The target is a Dabb family protein from an Acidimicrobiales bacterium.

Target sequence: MAIRHVVCFKFVDDVDPASVEALRDALAELGASLGEVLTYELGRDVGANAASWDFAVSATFGDAAGYLSYRDNPRHQEIISEMVNPITAERVSVQFEL

Starting binder sequence: MSLEERQYRAMERYIRKRYERFLERAREEGLSKEEARAAFEKMMRKLRSHVRWNVRQLGEDSPSVDPDALEELERRLFRLLEEYVRLFEEELNR

Predicted starting complex, target first:
């Protein structure tokens, strides 16, 4: 069963734009490097709605094992701990069957 | 480098920059000592919550990290925050 993983981030106030750009680049590079990742799309909110959060990733995998391999990837864990969480106030995610 | 050491360094950098920005803002706005202390206490409450959130997320994101290492990481970060409390009190007494 193919899986879509979606995660949304709300950043801390006054987040440094350079930190967001570095995060975007690191995640895009990771997504492109992993064979278990079928599609990997990400970006900043376009500003259409005041209640929207700030940034999202949408990625697909051939099955749940592919998603877990991505989740547990050492470089992914480094990016999350070093680049995501220090600038993030909240994040939520869901993984669902396609 | 371990994930907990990477997080410590990233959080130390974030906390330092947050404090530097706080001092700049307080000076630019001409805050009294009373106003600056109130704003600092508000910032510190947010920083303590952010530390707890980051440590919890590391454990959830990476279940293989030793729980004792997570506990030590949290203690280190709270000790760091207490150093900023002392630094701020010194700044107020200049």
């Amino acid at each position: 069963m193919a899986i879509r993983h979606v995660v949304c981030f709300k950043f801390v106030d006054d987040v440094d734009p350079a930190s967001v750009e570095a995060l975007r680049d690191a995640l895009a590079e990771l997504g492109a490097s992993l064979g278990e990742v079928l599609t990997y799309e990400l970006g900043r909110d376009v500003g259409a709605n005041a209640a929207s959060w700030d940034f999202a990733v949408s990625a697909t995998f051939g099955d749940a094992a592919g998603y877990l391999s991505y989740r547990d990837n050492p470089r992914h864990q480094e990016i999350i701990s070093e680049m995501v969480n220090p600038i993030t106030a909240e994040r939520v995610s869901v993984q669902f069957e396609l | 480098m371990s994930l907990e050491e990477r997080q410590y360094r990233a959080m130390e950098r974030y906390i330092r920059k947050r404090y530097e920005r706080f001092l700049e803002r307080a000076r630019e706005e001409g805050l009294s000592k009373e106003e600056a202390r109130a704003a600092f206490e508000k910032m510190m409450r947010k920083l303590r919550s952010h530390v707890r959130w980051n440590v919890r997320q590391l454990g959830e994101d990476s279940p293989s990290v030793d729980p004792d290492a997570l506990e030590e990481l949290e203690r280190r970060l709270f000790r760091l925050l207490e150093e900023y409390v002392r630094l701020f009190e010194e700044e107020l007494n200049r």

All complex structures here are predicted, and every effect on binding is computed from their interfaces rather than measured.

The first candidate carries Q7→S in helix 1 of the binder, and it ranks better than the starting design. Q7 only grazes target S81 and N85, and the shorter serine keeps a faint contact with S81. The glutamine may take up room without giving much in return. This candidate becomes the reference, the design on which further substitutions are made and against which they are judged.

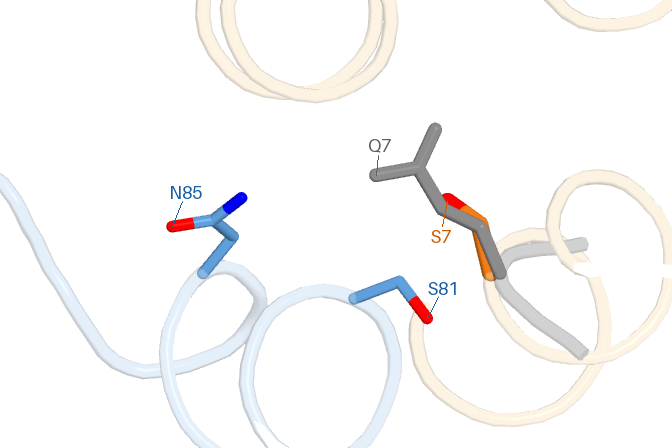
Binder Q7→S beside target S81 and N85, with the old side chain in gray, the new one in orange and target residues in blue. Each close-up shows one of several predicted models, with close polar atoms joined by dashes; a bond that most other predictions lack is treated as absent in the text.

Y14→L, farther along helix 1, is predicted to be very harmful. The tyrosine rests against target V12, whereas leucine meets target I87 and binder H50 takes up contact with V12. Leucine is hydrophobic too, so the loss suggests that the reach, ring or hydroxyl of tyrosine matters here.

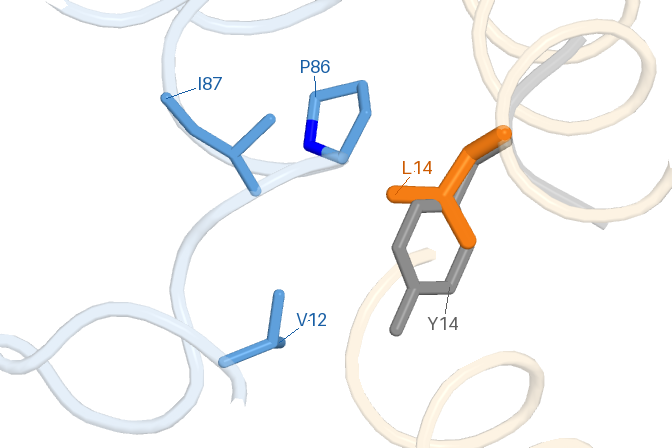
Binder Y14→L with target V12, P86 and I87.

With R6→F in helix 1, the design ranks far worse. R6 lies against target E78 and forms salt bridges with E78 and E82, although it also sits near the positive target R75. Phenylalanine cannot pair with the glutamates, and the variant has no reliably predicted placement on the target. In this reference, the attraction to the acids seems to outweigh any repulsion from R75.

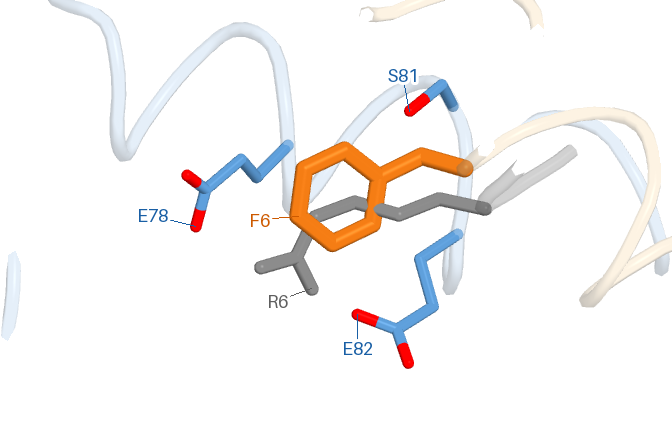
Binder R6→F beside target E78, S81 and E82.

Combining K17→I and R25→V in helix 1 with K46→R and Q57→V in helix 2 gives a much poorer predicted binder. In the reference, K17 brushes target D16, R25 and K46 form salt bridges with target D14 and D13 respectively, and Q57 hydrogen-bonds to target R91. The variant's binding mode is uncertain. Removing positive charge opposite an acidic loop is a plausible cause, but no single substitution can be blamed.

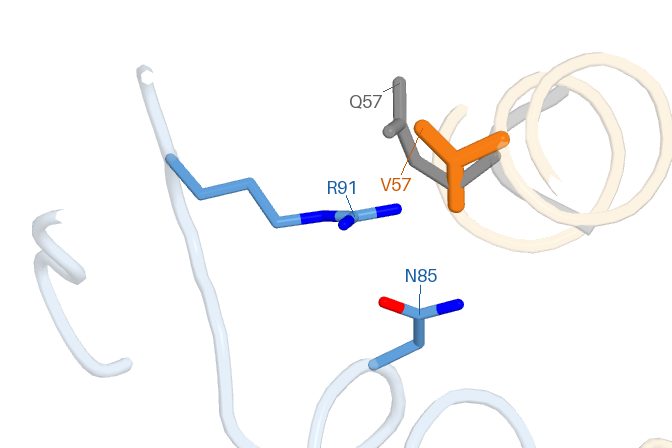
Binder Q57→V with target N85 and R91.

The next candidate brings together L3→R, R6→A, Q57→W and, in a binder loop, S62→H. It ranks far worse, and no dependable complex emerges. The substitutions replace the leucine lying against target Q77 and E78, the arginine paired with target E78 and E82, and the glutamine bonded to target R91, while enlarging a serine that hardly reaches Q77. Both lost interactions and added bulk could contribute.

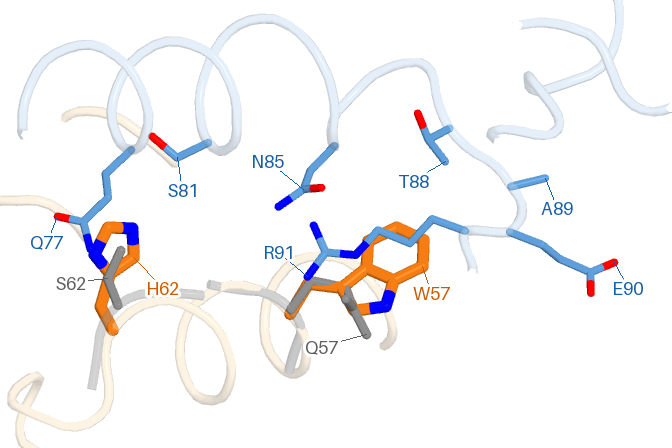
Binder Q57→W and S62→H among target residues including Q77, N85, T88 and R91.

A design with Y14→H is predicted to bind much more weakly. Histidine settles against target P86 and I87 instead of V12, and binder L3 loses its packing with target Q77 and E78. Contacts gained elsewhere, including a salt bridge from binder R18 to target D14, do not compensate. Histidine and leucine are both shorter than tyrosine and both leave V12, which suggests that a smaller side chain falls short even when it is aromatic.

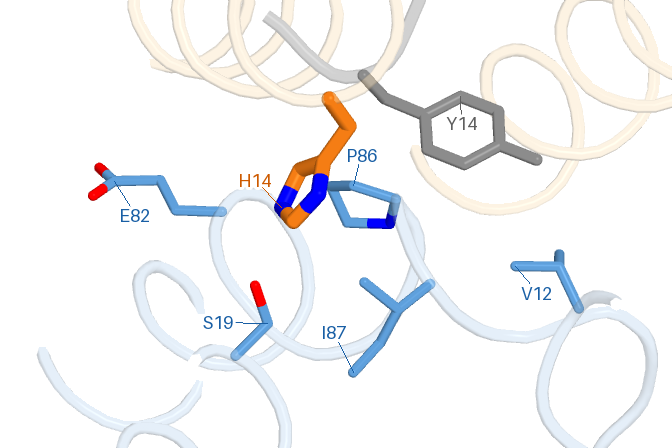
Binder Y14→H with target V12, S19, E82, P86 and I87.

L3→I, near the beginning of helix 1, ranks worse. Isoleucine keeps the contact with target Q77 but trades target E78 for S81. Binder A10 also loses its packing against target P86, while binder R6, H50 and W53 gain some packing. Isoleucine branches closer to the backbone than leucine, and this difference in shape may shift how the helix sits.

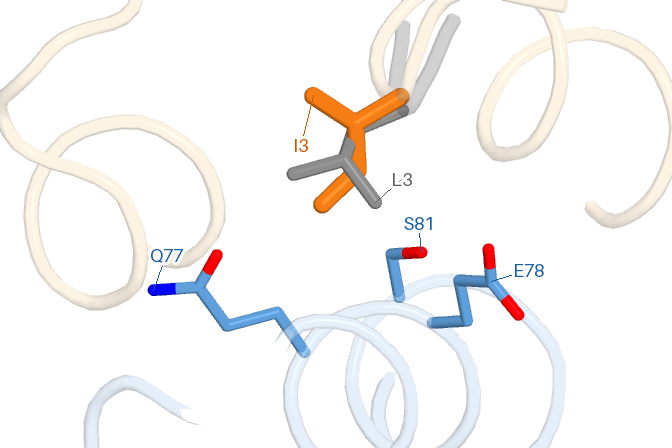
Binder L3→I beside target Q77, E78 and S81.

Together, A10→L, Y14→R, N54→M and L58→K are predicted to be strongly harmful. In the reference, A10 fits against target E82 and P86, Y14 covers target V12, N54 hydrogen-bonds to the backbone of target N85, and L58 skims target S81 and N85. The variant cannot be placed with confidence. Leucine may crowd the space at position 10 and methionine lacks the amide of asparagine, but these effects cannot be separated from the others.

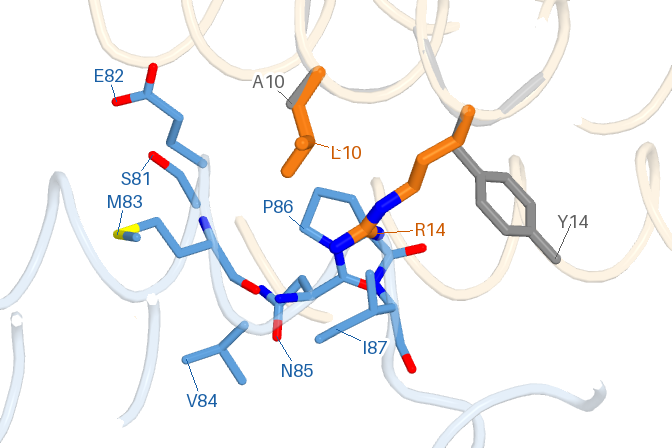
Binder Y14→R and A10→L, laid onto the reference pose, beside target S81 through I87.

The set L3→V, A10→L, R13→L and L58→I ranks far worse. The complex is poorly defined, so only the old contacts offer clues. R13 and L58 make only glancing contact with the target, whereas L3 leans on target Q77 and E78, and A10 on target E82 and P86. A10→L is shared with the previous candidate, which fits crowding at that position without proving it.

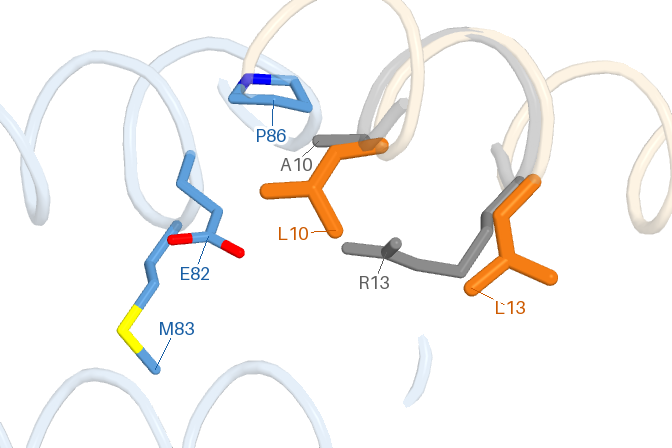
Binder A10→L and R13→L, overlaid on the reference pose, with target E82, M83 and P86.

D61→I, at the end of helix 2, makes a far poorer predicted binder. The aspartate touches target I80, hydrogen-bonds to target N85 and forms a salt bridge with target R91. Isoleucine could in principle suit I80, but it can make neither polar interaction, and no convincing bound arrangement is found. The carboxylate appears to be the valuable part of this residue.

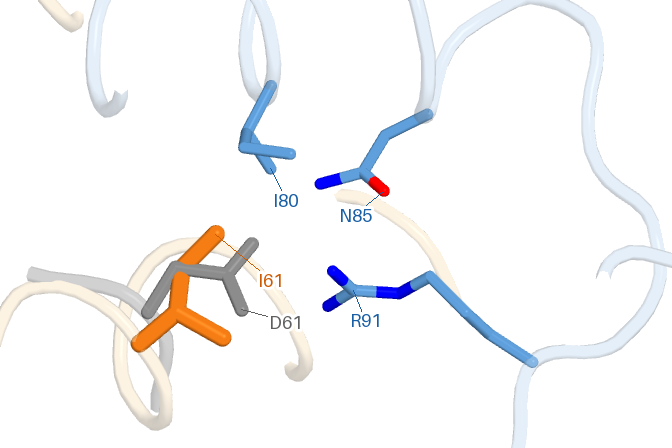
Binder D61→I, laid onto the reference pose, near target I80, N85 and R91.

When K46→L is introduced in helix 2, predicted binding is much weaker. The lysine forms a salt bridge with target D13, which a neutral leucine cannot do, and the binder's position becomes uncertain. Since this is the only substitution, it is good evidence that the acidic target loop favors a positive partner here.

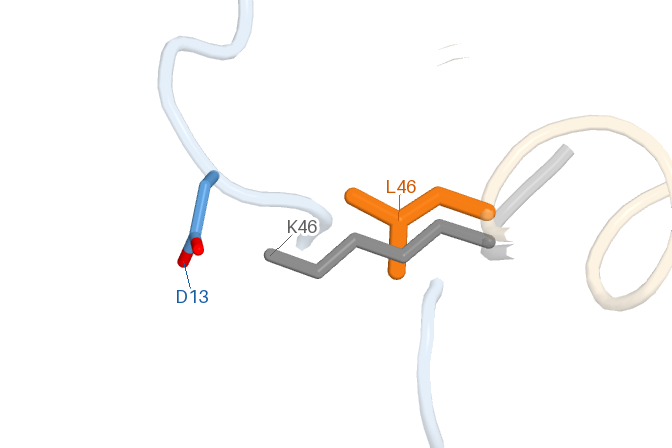
Binder K46→L beside target D13.

R6→Y ranks far worse. Like phenylalanine before it, tyrosine gives up the salt bridges to target E78 and E82 and yields no trustworthy complex. A hydroxyl on the ring apparently cannot stand in for the positive charge in this reference.

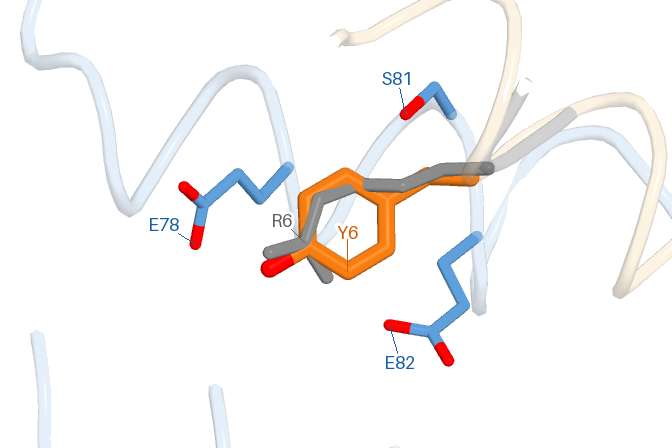
Binder R6→Y with target E78, S81 and E82.

The helix 1 substitution A10→G is predicted to be helpful. Alanine presses against target E82 and P86, while glycine only just reaches them. Around it, binder R6 gains packing with target E82, binder R9 forms a salt bridge with the same glutamate, and binder Y14 hydrogen-bonds to the backbone of target D13. Binder D61 loses its contact with target I80. Glycine usually costs helix stability, but removing the methyl group may let this helix settle so that its neighbors engage better. The reference now carries S7 and G10.

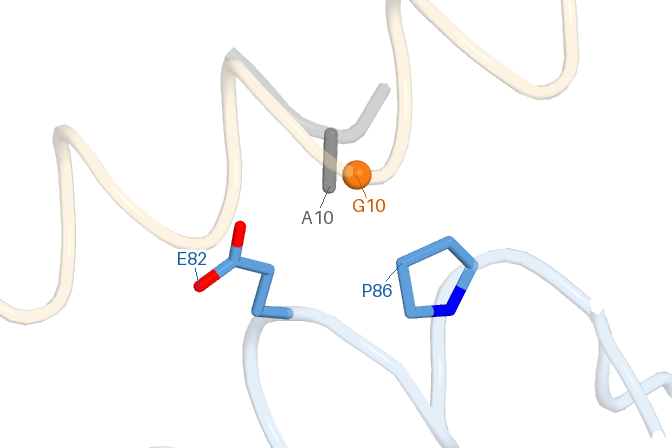
Binder A10→G beside target E82 and P86.

On this new reference, R6→F is predicted to be harmless, ranking about the same. The ring lies against target E78 and E82, preserving the packing of arginine without its salt bridges or its closeness to target R75. The same substitution was very damaging alongside A10. One likely explanation is that binder R9 now pairs with E82, making the charge at position 6 dispensable. An outcome in one background need not hold in another. With no gain, the reference keeps R6.

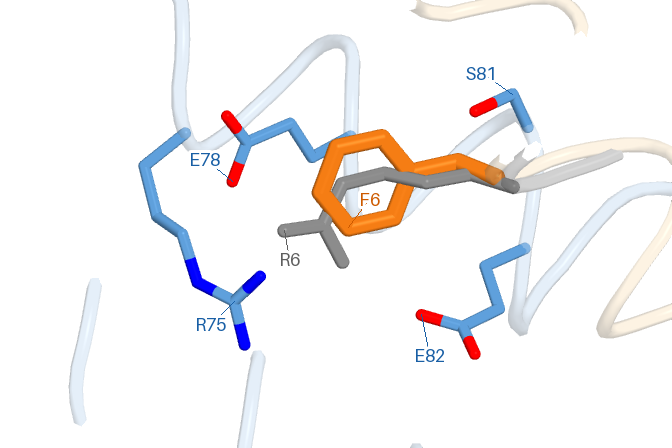
Binder R6→F with target R75, E78, S81 and E82.

R13→N in helix 1 leaves the ranking essentially unchanged. A marginal contact with target E82 gives way to an equally marginal one with target S19, so neither side chain seems to contribute much. R13 stays.

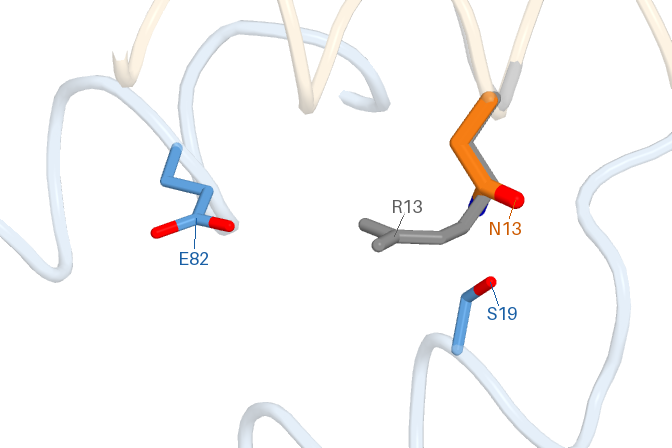
Binder R13→N with target S19 and E82.

A candidate with L3→R, R18→K, R21→S and D61→N is predicted to bind far more weakly. In the reference, L3 contacts target Q77 and E78, and both R18 and R21 lie along target D14, with R18 forming a salt bridge. The variant has no well-defined binding mode. Asparagine resembles D61 in shape but lacks the charge to pair with target R91. That agrees with the D61→I result, though the other substitutions may matter as much.

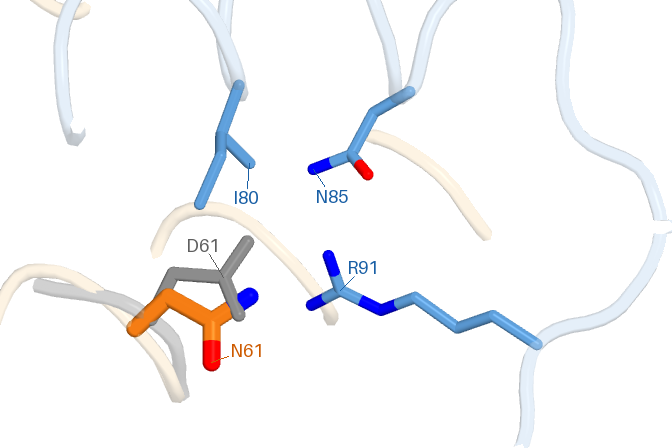
Binder D61→N, superimposed on the reference pose, with target I80, N85 and R91.

S7→F, M11→L, Y14→R and R21→K, all in helix 1, together rank far worse. They put a large ring where serine grazes target S81, reshape the side chains resting on target P86 and D14, and remove the tyrosine that engages target V12 and the D13 backbone. The prediction does not settle on a reliable complex. Earlier single substitutions make the loss of Y14 a suspect, but it is not isolated here.

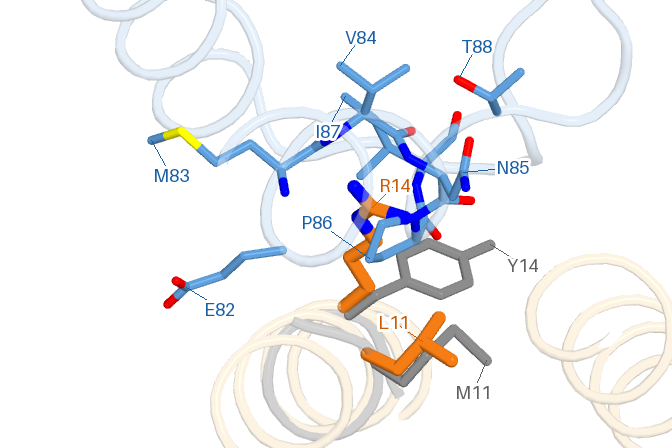
Binder Y14→R and M11→L, laid onto the reference pose, beside target E82 through T88.

With E4→P, K17→H and E20→R in helix 1 and Q57→M in helix 2, the design is a better predicted binder. H17 gives up the lysine's salt bridge to target D16 but still lies against that residue, and it adds a hydrogen bond to the backbone of target D14. M57 replaces a hydrogen bond to target R91 with packing, a role that suits a flexible nonpolar side chain beside the long arginine. Positions 4 and 20 have no lasting contact with the target before or after, so contacts cannot explain any part they play. The credit belongs to the group, and all four substitutions enter the reference.

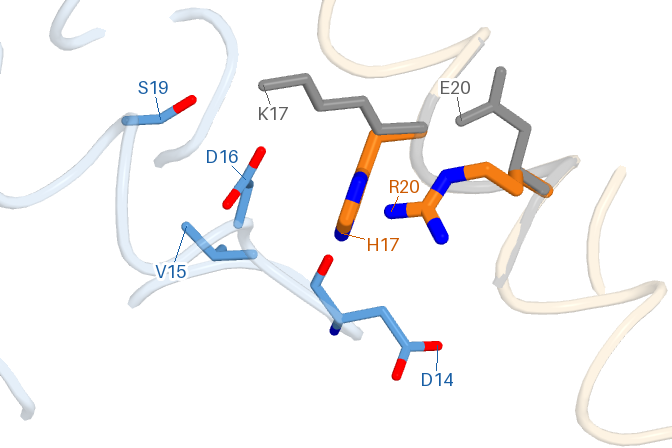
Binder K17→H and E20→R with target D14, V15, D16 and S19.

Applying S7→Q, G10→A, H17→K and M57→Q restores the starting residues at those positions, and the candidate ranks far worse. K17 regains its salt bridge with target D16, Q57 its hydrogen bond to target R91, and A10 its packing against target E82 and P86. However, the backbone hydrogen bonds made by binder Y14 and H17 disappear, as do the salt bridge from binder R9 to target E82 and the packing of binder R18 against target D13. P4 and R20 are still present, so they evidently cannot sustain the overall improvement alone. The reference is kept.

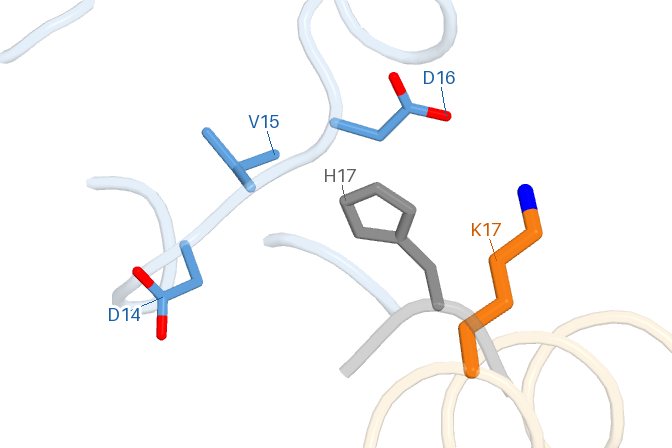
Binder H17→K beside target D14, V15 and D16.

The best design overall carries E4→P, Q7→S, A10→G, K17→H, E20→R and Q57→M. It ranks far better than the starting design, and its interface is predicted with confidence.

Final binder sequence: MSLPERSYRGMERYIRHRYRRFLERAREEGLSKEEARAAFEKMMRKLRSHVRWNVRMLGEDSPSVDPDALEELERRLFRLLEEYVRLFEEELNR

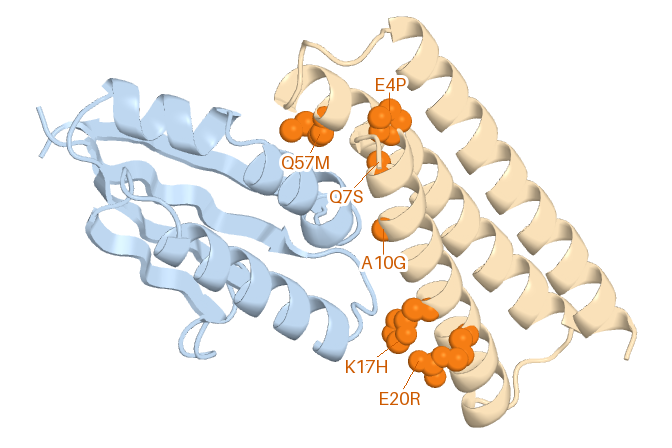
The whole final complex, with the target in pale blue, the binder in pale orange and the side chains that differ from the start as orange spheres.

Against this target, the predictions favor a binder that meets the acidic loop from V12 to D16 with positive charges and hydrogen bonds to its backbone. The clearest requirements are a tyrosine at binder position 14, reaching target V12 and the D13 backbone, and a positive side chain such as lysine at position 46, paired with D13. Binder R18, R21 and R25 gather around target D14 and binder H17 bonds to its backbone, although these positions are only varied in groups.

Along the target helix from Q77 to E82, the predictions prefer leucine to isoleucine at binder position 3, and small residues, serine and glycine, at positions 7 and 10. They also favor a positive partner for target E82, supplied by binder R6 or R9. Around target N85, P86 and R91, the favored design holds the loop with packing from binder M11 and W53 and backbone hydrogen bonds from binder H50 and N54. Binder M57 rests on target R91, and an aspartate at position 61, the best supported choice in this patch, pairs with it.

The changes to avoid, by these predictions, are shrinking binder Y14, making K46 or D61 hydrophobic, and removing the charge of R6 when no neighbor pairs with target E82. Bulky side chains at binder positions 7 and 10 also look unfavorable, though the largest appear only alongside other substitutions.